# Designing a minibinder against a cyanovirin-N domain protein

Target, a cyanovirin-N domain-containing protein from Aspergillaceae: MSSFAESSRDVRIENRGPETWLVCEAQAEDGSWQPAEINLDDVIGNDDGWFSRDTTGFTQSADDITFEFRGSEPWLEAELPTRDGGSRGRQGINLGLHITNNDGNLEWYVSIEIYHWGH

Starting minibinder, 63 residues: QRRILPDTFTPEQRAQIREILKKSLSGRARDLLEEFGIDPDNFTDEDFDRLSDAQIAALLRAV

The predicted pose of the binder on its target:
């Protein structure tokens, strides 16, 4: 299973209040391009200055949230404060490991790395 | 269908995981590599081959 990025276009993030959304057009199985989006604050949090998958709400504490491709890999980056107010420098998470395109819909995989390569 | 992360890996699975890690080292995963005695900025195939199945599972949970 490849990441959503290989079958999606116009991939970007959008700020929507206290939330950061990943937005794109994802290609469905019939070849059509479907508007698709996923709320990253439903699936990503800040754990003591690290991006924490399968948690929530990273945006409220984050600074300078950006999205960019590094080669073909879709990276979300931000400054994330630690619990004591410090910094670990700029943090990143490769969304391509965690999000898939299922027939034109973006889905988040919990514990995804094993499910991508076993079958 | 979602599967629980295994605690042992075949050689084919290890090869696939190596490629995932090369593309996806996060701060947490980098800290684990340092704890394992591996330079995350020069993470070689030989370094990967030294990792136990338990260490690989920990890295996969961290990326």
């Amino acid at each position: 299973m490849s990441s959503f990025a290989e079958s999606s276009r116009d991939v970007r993030i959008e700020n929507r209040g206290p939330e950061t959304w990943l937005v794109c057009e994802a290609q469905a199985e019939d070849g059509s391009w479907q508007p698709a989006e996923i709320n990253l604050d439903d699936v990503i949090g800040n754990d003591d200055g690290w991006f924490s998958r399968d948690t929530t709400g990273f945006t409220q504490s984050a600074d300078d949230i950006t999205f960019e491709f590094r080669g073909s890999e879709p990276w979300l980056e931000a400054e994330l404060p630690t619990r004591d107010g410090g910094s670990r420098g700029r943090q990143g998470i490769n969304l391509g490991l965690h999000i898939t395109n299922n027939d034109g819909n973006l889905e988040w995989y919990v514990s995804i790395e094993i499910y991508h390569w076993g079958h | 269908q979602r599967r629980i992360l295994p605690d042992t890996f075949t050689p084919e699975q290890r090869a696939q995981i190596r490629e995932i890690l090369k593309k996806s080292l996060s701060g947490r995963a980098r800290d684990l590599l340092e704890e394992f005695g591996i330079d995350p900025d020069n993470f070689t195939d030989e370094d990967f081959d030294r990792l136990s199945d338990a260490q690989i599972a920990a890295l996969l949970r961290a990326v």

The site combines strand residues of the target (Asp47, Trp50, Arg53, Glu73 and Gly92 to Asn94) with helical ones (Leu97 and the stretch around Ile114). The binder's N-terminal loop lies along Val110, Ser111 and Ile114. Its first helix meets Glu73, Asn94 and Leu97, its second meets Asp47 and Trp50, and its C-terminal end reaches Arg53 and Leu97.

All structures and binding effects here are inferred by computation, not observed. Each mutant carries substitutions in the binder and is compared with the parent sequence, the best design up to that point.

## 1. Leu60→Phe

The Leu60→Phe mutant is predicted to underperform the parent sequence. Leu60, in the fourth helix, makes a backbone hydrogen bond to the target's Arg53, whereas the mutant cannot be placed reliably on the target. Phenylalanine offers the same backbone, so its bulky ring may be the obstacle.

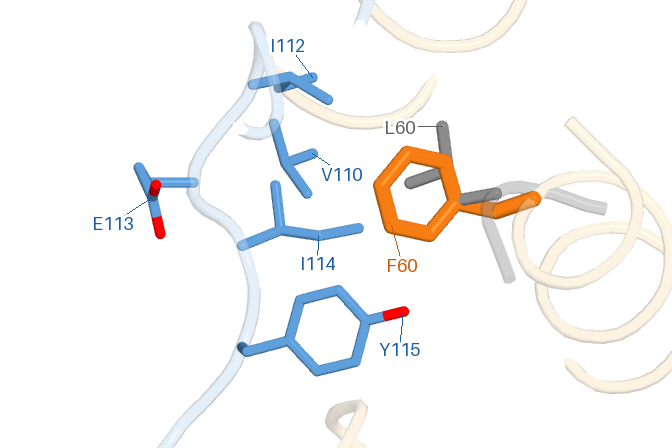
Leu60→Phe near target Ile112, Ile114 and Tyr115, with the old side chain gray, the new one orange and target residues blue. Dashes in these pictures mark polar contacts in a single prediction; the discussion ignores those that don't recur across predictions.

## 2. Ile4→Ala/Pro6→Glu

Against the target, Ile4→Ala/Pro6→Glu makes for an essentially unchanged binder in the model. Ala4 gives up a faint contact with target Tyr115, and Glu6 grazes His116 where proline rested on Ile114. The binder shifts position, which may offset the lost nonpolar contacts.

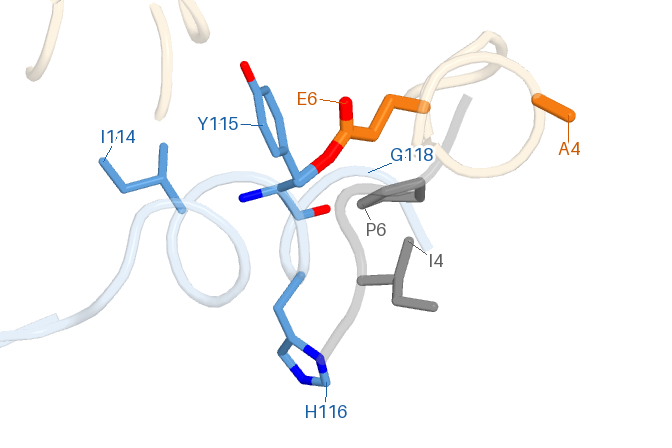
Ile4→Ala/Pro6→Glu beside target Ile114, Tyr115 and His116.

## 3. Arg2→Trp/Leu5→Met/Ser24→His

With Arg2→Trp/Leu5→Met/Ser24→His included, the binder is expected to fall behind the parent sequence. All the original residues engage the target: Arg2 at Val110 and Ser111, Leu5 at Ile114, and Ser24 at Leu97 and, by a hydrogen bond, Asn94. No dependable binding mode remains. Histidine may crowd the space serine fills, but the effects cannot be separated.

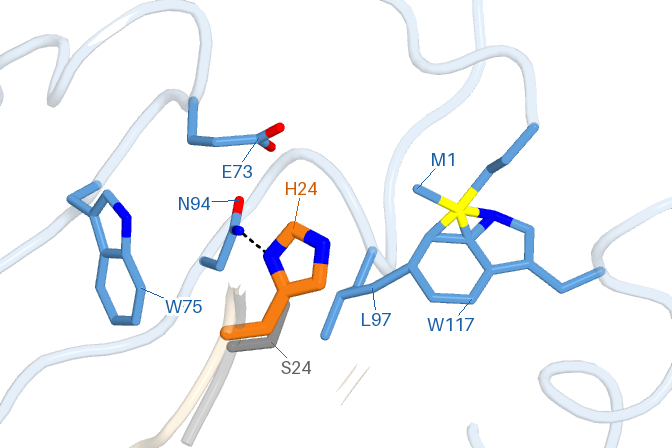
Ser24→His among target Glu73, Asn94 and Leu97.

## 4. Asp49→Asn

If Asp49→Asn is introduced, predicted binding stays about the same. Neither side chain at this third-helix position holds a contact with the target, which probably explains why the charge is dispensable. Elsewhere, binder Ser26 settles against target Gly92 without evident benefit.

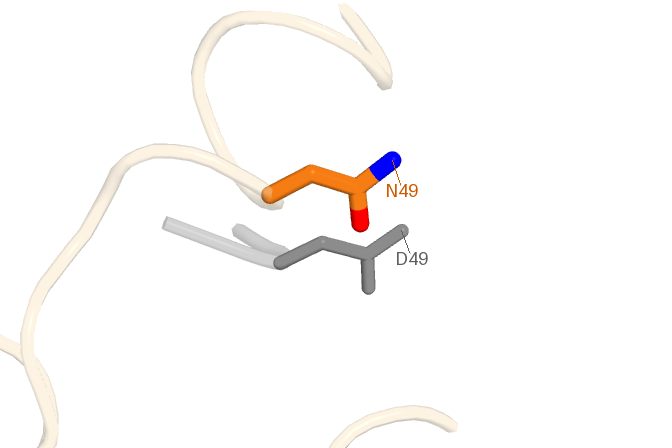
Asp49→Asn, with no target residue near enough to be shown.

## 5. Lys23→Arg/Arg61→Glu

The computed binding of Lys23→Arg/Arg61→Glu parallels that of the parent sequence. Arg23 stays positive and preserves lysine's packing and salt bridge with target Glu73. Glu61 keeps the backbone hydrogen bond to target Arg53 and adds a salt bridge to it. Exposed ion pairs often yield little, because water already solvates both charges well.

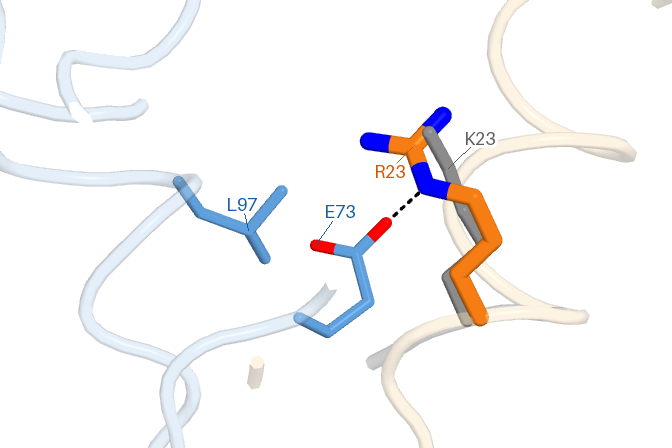
Lys23→Arg beside target Glu73 and Leu97.

## 6. Gln1→Asn/Ser26→Thr

Gln1→Asn/Ser26→Thr makes for a far better predicted binder, and this mutant becomes the parent sequence. In the loop after the first helix, Ser26 only skims target Gly92, whereas Thr26, with its extra methyl group, sits against Ile93. Asn1 gains a marginal contact with Val110, and binder Ser24 leaves Leu97. The nonpolar contact at Ile93 is the likelier cause, although neither substitution is tested alone.

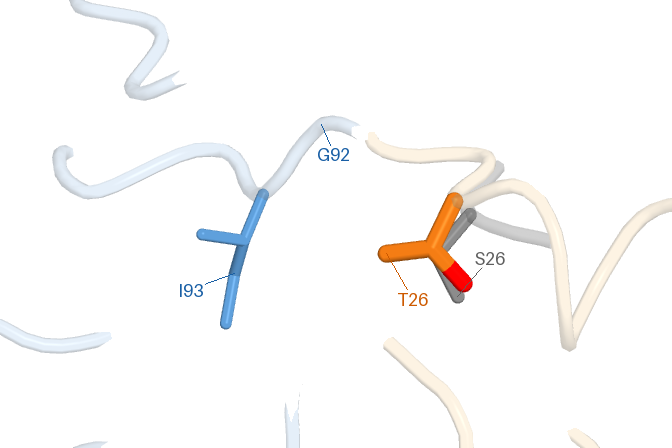
Ser26→Thr next to target Gly92 and Ile93.

## 7. Arg3→Ala/Leu25→Tyr

A binder carrying Arg3→Ala/Leu25→Tyr is expected to do far worse than the parent sequence. Arg3 lies against target Asp54 and Leu25 brushes Trp75, but the mutant finds no convincing placement. Losing a positive side chain beside an acid could matter, as could forcing a large ring into the loop beside Thr26.

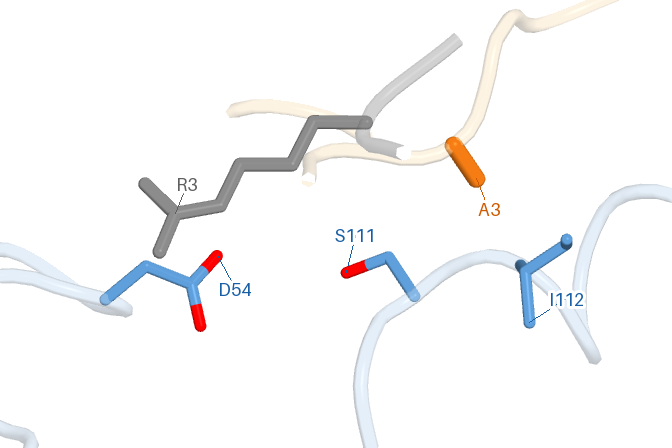
Arg3→Ala near target Asp54, Ser111 and Ile112.

## 8. Asn1→Arg/Val63→Asp

If Asn1→Arg/Val63→Asp is introduced, modelled binding weakens greatly. Asn1 is peripheral, while the C-terminal Val63 covers target Leu97 and makes a backbone hydrogen bond to Arg53. The mutant's position on the target is uncertain. A carboxylate is a poor partner for leucine, so Asp63 is the stronger suspect.

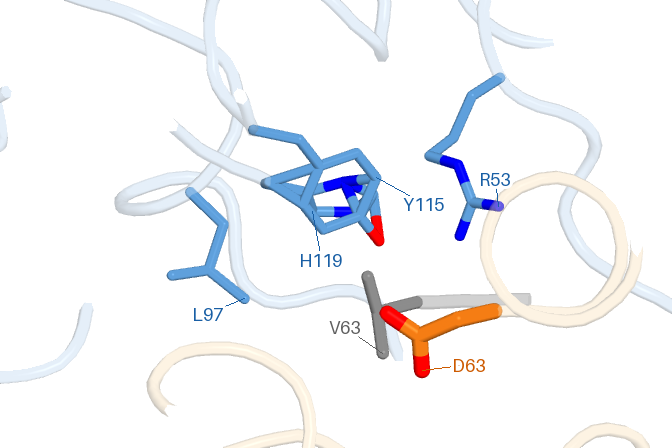
Val63→Asp near target Arg53 and Leu97.

## 9. Lys23→Glu/Leu25→Val

The Lys23→Glu/Leu25→Val mutant is predicted to bind far less well than the parent sequence. Lys23 lies along target Glu73 and has a backbone hydrogen bond with Asn94, while Leu25 just reaches Trp75. No reliable complex emerges for the mutant. Repulsion between Glu23 and Glu73 is plausible, and the shorter, branched Val25 may also disturb its loop.

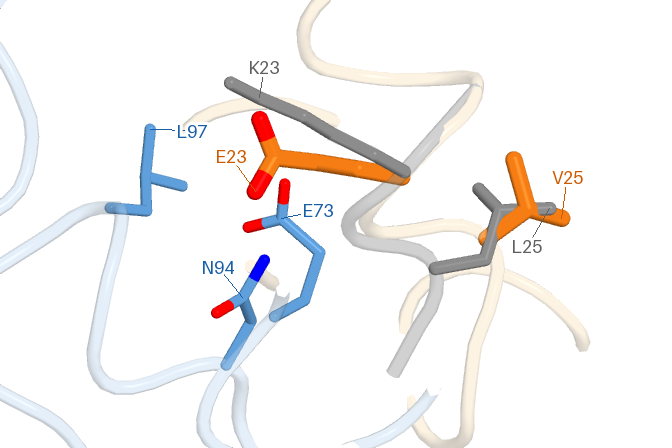
Lys23→Glu/Leu25→Val, overlaid on the parent's pose, with target Glu73, Asn94 and Leu97.

## 10. Ile4→Glu

Against the target, Ile4→Glu makes for a computed binder much like the parent sequence. Ile4 lightly contacts target Ile112 and Tyr115, and glutamate still grazes Tyr115, so the position seems too exposed to need a nonpolar residue. The salt bridge from binder Arg28 to target Asp47 disappears at no apparent cost.

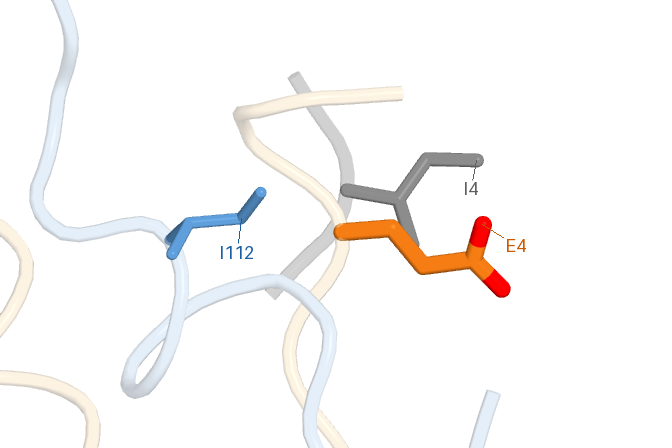
Ile4→Glu beside target Ile112.

## 11. Gln13→Arg/Lys23→Phe/Arg28→Glu

With Gln13→Arg/Lys23→Phe/Arg28→Glu, the binder is expected to trail the parent sequence by a wide margin. In the parent, Gln13 rests on target Trp117, Lys23 on Glu73, and Arg28 on Trp50 while pairing with Asp47. The mutant has no well-defined binding mode. Removing a positive charge near Glu73 and reversing one near Asp47 could both contribute.

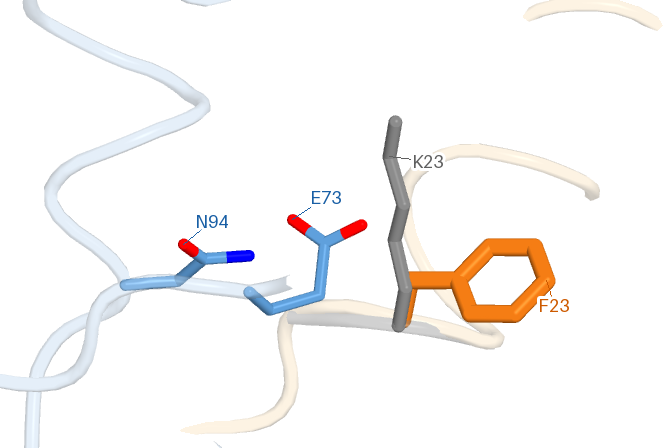
Lys23→Phe, overlaid on the parent's pose, with target Glu73 and Asn94.

## 12. Pro6→Val

If Pro6→Val is introduced, predicted binding weakens. In this parent neither residue keeps a stable hold on the target, so contacts do not explain the loss. Proline may help shape the N-terminal loop, but mutant 2 tolerates glutamate here, so it is not always required.

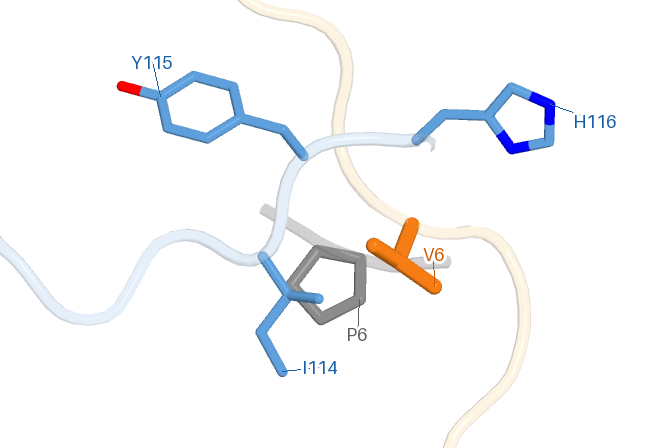
Pro6→Val near target Ile114, Tyr115 and His116.

## 13. Leu25→Arg/Leu60→Asn

The modelled binding of Leu25→Arg/Leu60→Asn falls far short of the parent sequence. Leu25 sits at the edge of target Trp75, and Leu60 now rests against Tyr115 as well as bonding to Arg53. The mutant cannot be docked with any certainty. Both substitutions replace leucine with a polar residue, which could cost packing at the interface or within the binder.

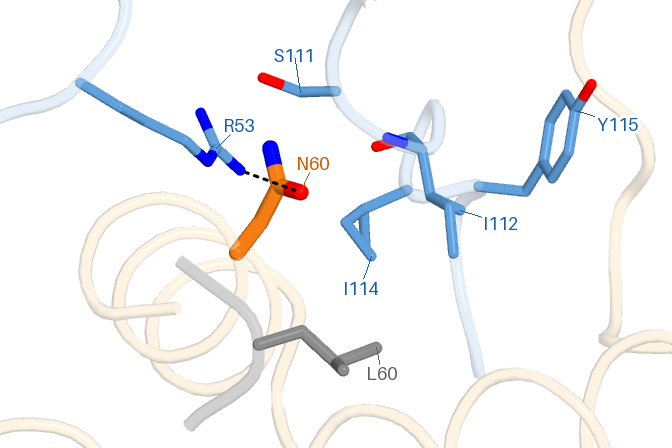
Leu60→Asn among target Arg53, Ile114 and Tyr115.

## 14. Val63→Leu

Val63→Leu makes for a better predicted binder and is carried into the new parent sequence. Leu63 keeps the contact with target Leu97 and the backbone hydrogen bond to Arg53, and adds a backbone hydrogen bond to His98. The longer nonpolar side chain probably seats the C-terminus more snugly. The gain comes despite loss of the salt bridge from binder Arg28 to Asp47.

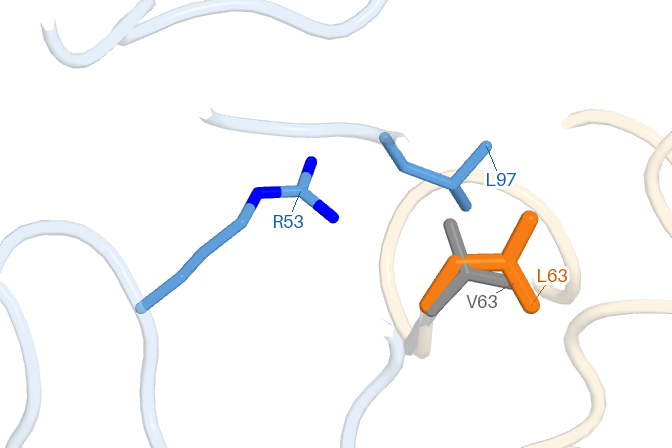
Val63→Leu beside target Arg53 and Leu97.

## 15. Ile4→Glu/Leu5→Ile

With Ile4→Glu/Leu5→Ile included, the binder is expected to track the parent sequence closely. Position 4 stays marginal, moving from target Glu113 to Ser111 and Tyr115. Leu5 lies against Ile112 and Glu113, with a backbone hydrogen bond to the latter, whereas Ile5 only skims Arg53 and Tyr115. This loop appears able to trade contacts cheaply.

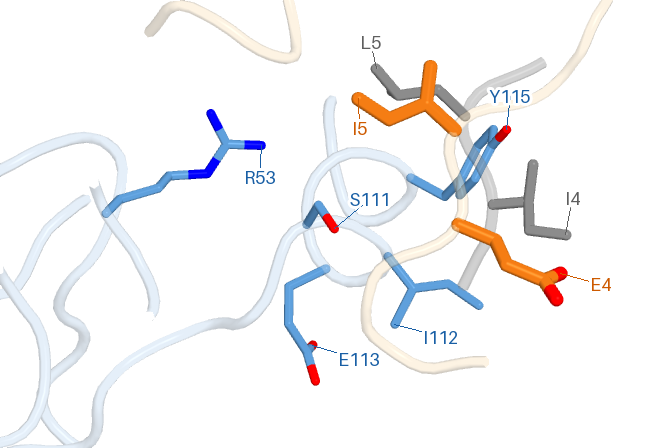
Ile4→Glu/Leu5→Ile near target Arg53, Ile112, Glu113 and Tyr115.

## 16. Gln16→His/Leu63→Ala

If Gln16→His/Leu63→Ala is introduced, computed binding weakens sharply. In the first helix, His16 lies against target Trp117, which glutamine only brushes. Ala63 retains the backbone hydrogen bond to His98 but loses both the Arg53 bond and the packing with Leu97. Alanine is probably too short to cover Leu97, in keeping with mutant 14, though a cost from His16 is not excluded.

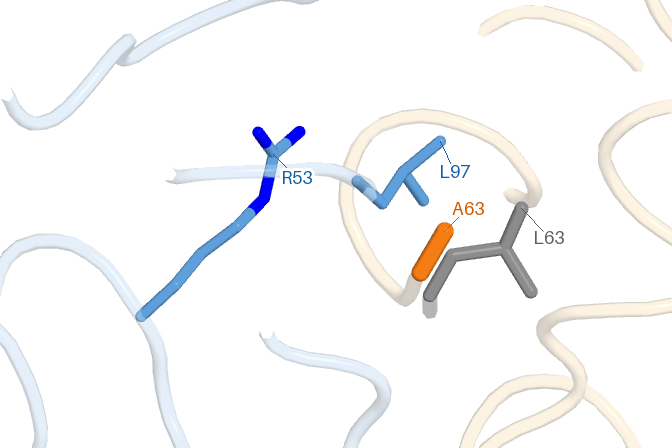
Leu63→Ala beside target Arg53 and Leu97.

## 17. Ile4→Glu/Gln16→Val/Glu35→Arg

The Ile4→Glu/Gln16→Val/Glu35→Arg mutant is predicted to outperform the parent sequence, and it takes that role. Val16 sets a nonpolar side chain against target Trp117, firming up glutamine's slight contact. Glu4 merely grazes Ile112, and position 35, in the second helix, has no lasting target contact before or after. Binder Arg28 regains its salt bridge with Asp47. Ile4→Glu alone is neutral in mutant 10, which points toward the other substitutions without deciding between them.

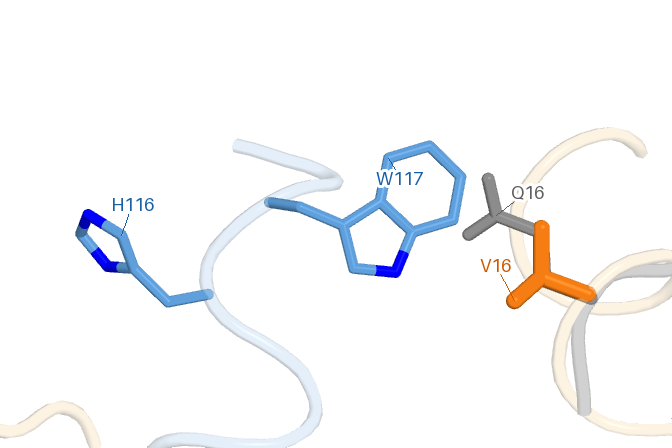
Gln16→Val beside target His116 and Trp117.

## 18. Glu46→Ala

Against the target, Glu46→Ala makes for a practically unchanged binder in the prediction. Like position 49, this third-helix position stays clear of the target with either residue, so removing its charge takes away no interface contact.

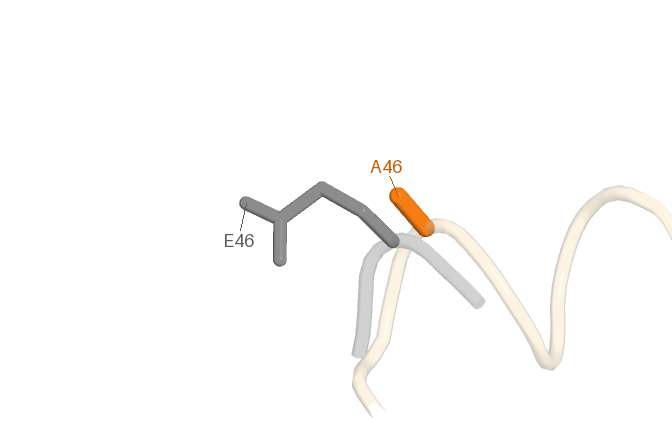
Glu46→Ala, with no target residue within drawing range.

## 19. Asn1→Gln/Val16→Gln

A binder with Asn1→Gln/Val16→Gln is expected to keep pace with the parent sequence. Position 1 exchanges a faint contact with target Glu113 for one with His116, and Gln16 lets go of Trp117. Both substitutions restore starting residues, so the result suggests that neither Asn1 nor Val16 is essential to the earlier gains.

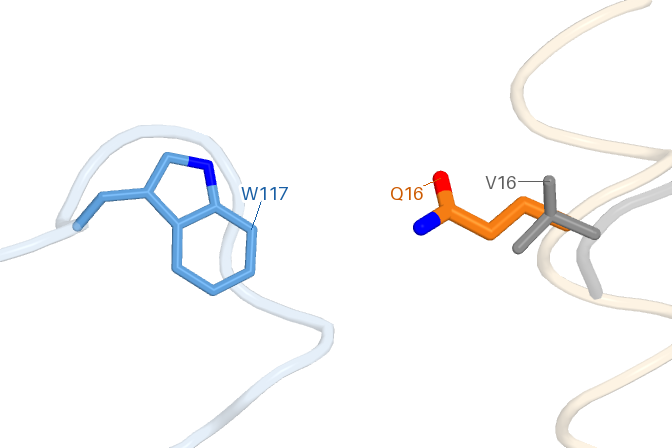
Val16→Gln beside target Trp117.

## The final design and what the target favors

The best design is mutant 17, predicted to bind far better than the starting sequence and with a confidently modelled interface. It carries Gln1→Asn/Ile4→Glu/Gln16→Val/Ser26→Thr/Glu35→Arg/Val63→Leu.

Final sequence: NRRELPDTFTPEQRAVIREILKKSLTGRARDLLERFGIDPDNFTDEDFDRLSDAQIAALLRAL

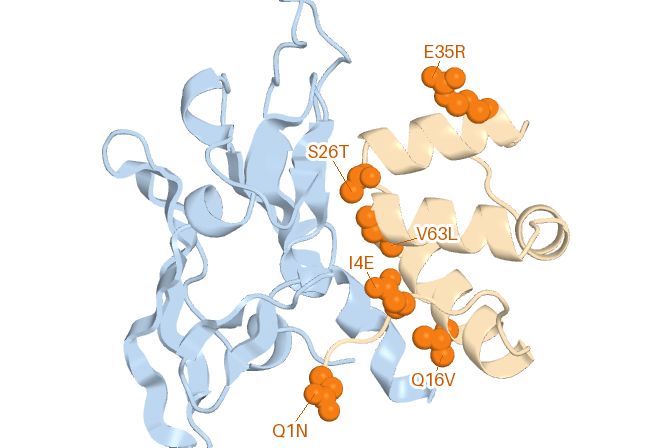
The final complex, with the target pale blue, the binder pale orange and side chains that differ from the start as orange spheres.

The predictions favor nonpolar cover for the target's Leu97, supplied by binder Ile20 and Leu63, and a threonine at position 26 against Ile93. Leu63 has the firmest support, since it improves predicted binding on its own. Around these contacts, the models favor lysine or arginine at 23 facing Glu73, and retain Ser24 bonded to Asn94 and Arg28 and Asp31 against Trp50. Backbone hydrogen bonds tie positions 60 and 61 to Arg53 and position 63 to His98. Leu5 on Tyr115 and Val16 on Trp117 extend the interface but appear replaceable, and positions 4, 46 and 49 tolerate the changes tried.

The predictions argue against phenylalanine at 60 and valine at 6. Less directly, because the evidence comes from combined substitutions, they disfavor a small or acidic residue at 63, loss of the positive charge at 23, a polar residue at 60 and replacement of Leu25. Overall, they favor well-fitted nonpolar side chains at Ile93 and Leu97 over additional salt bridges.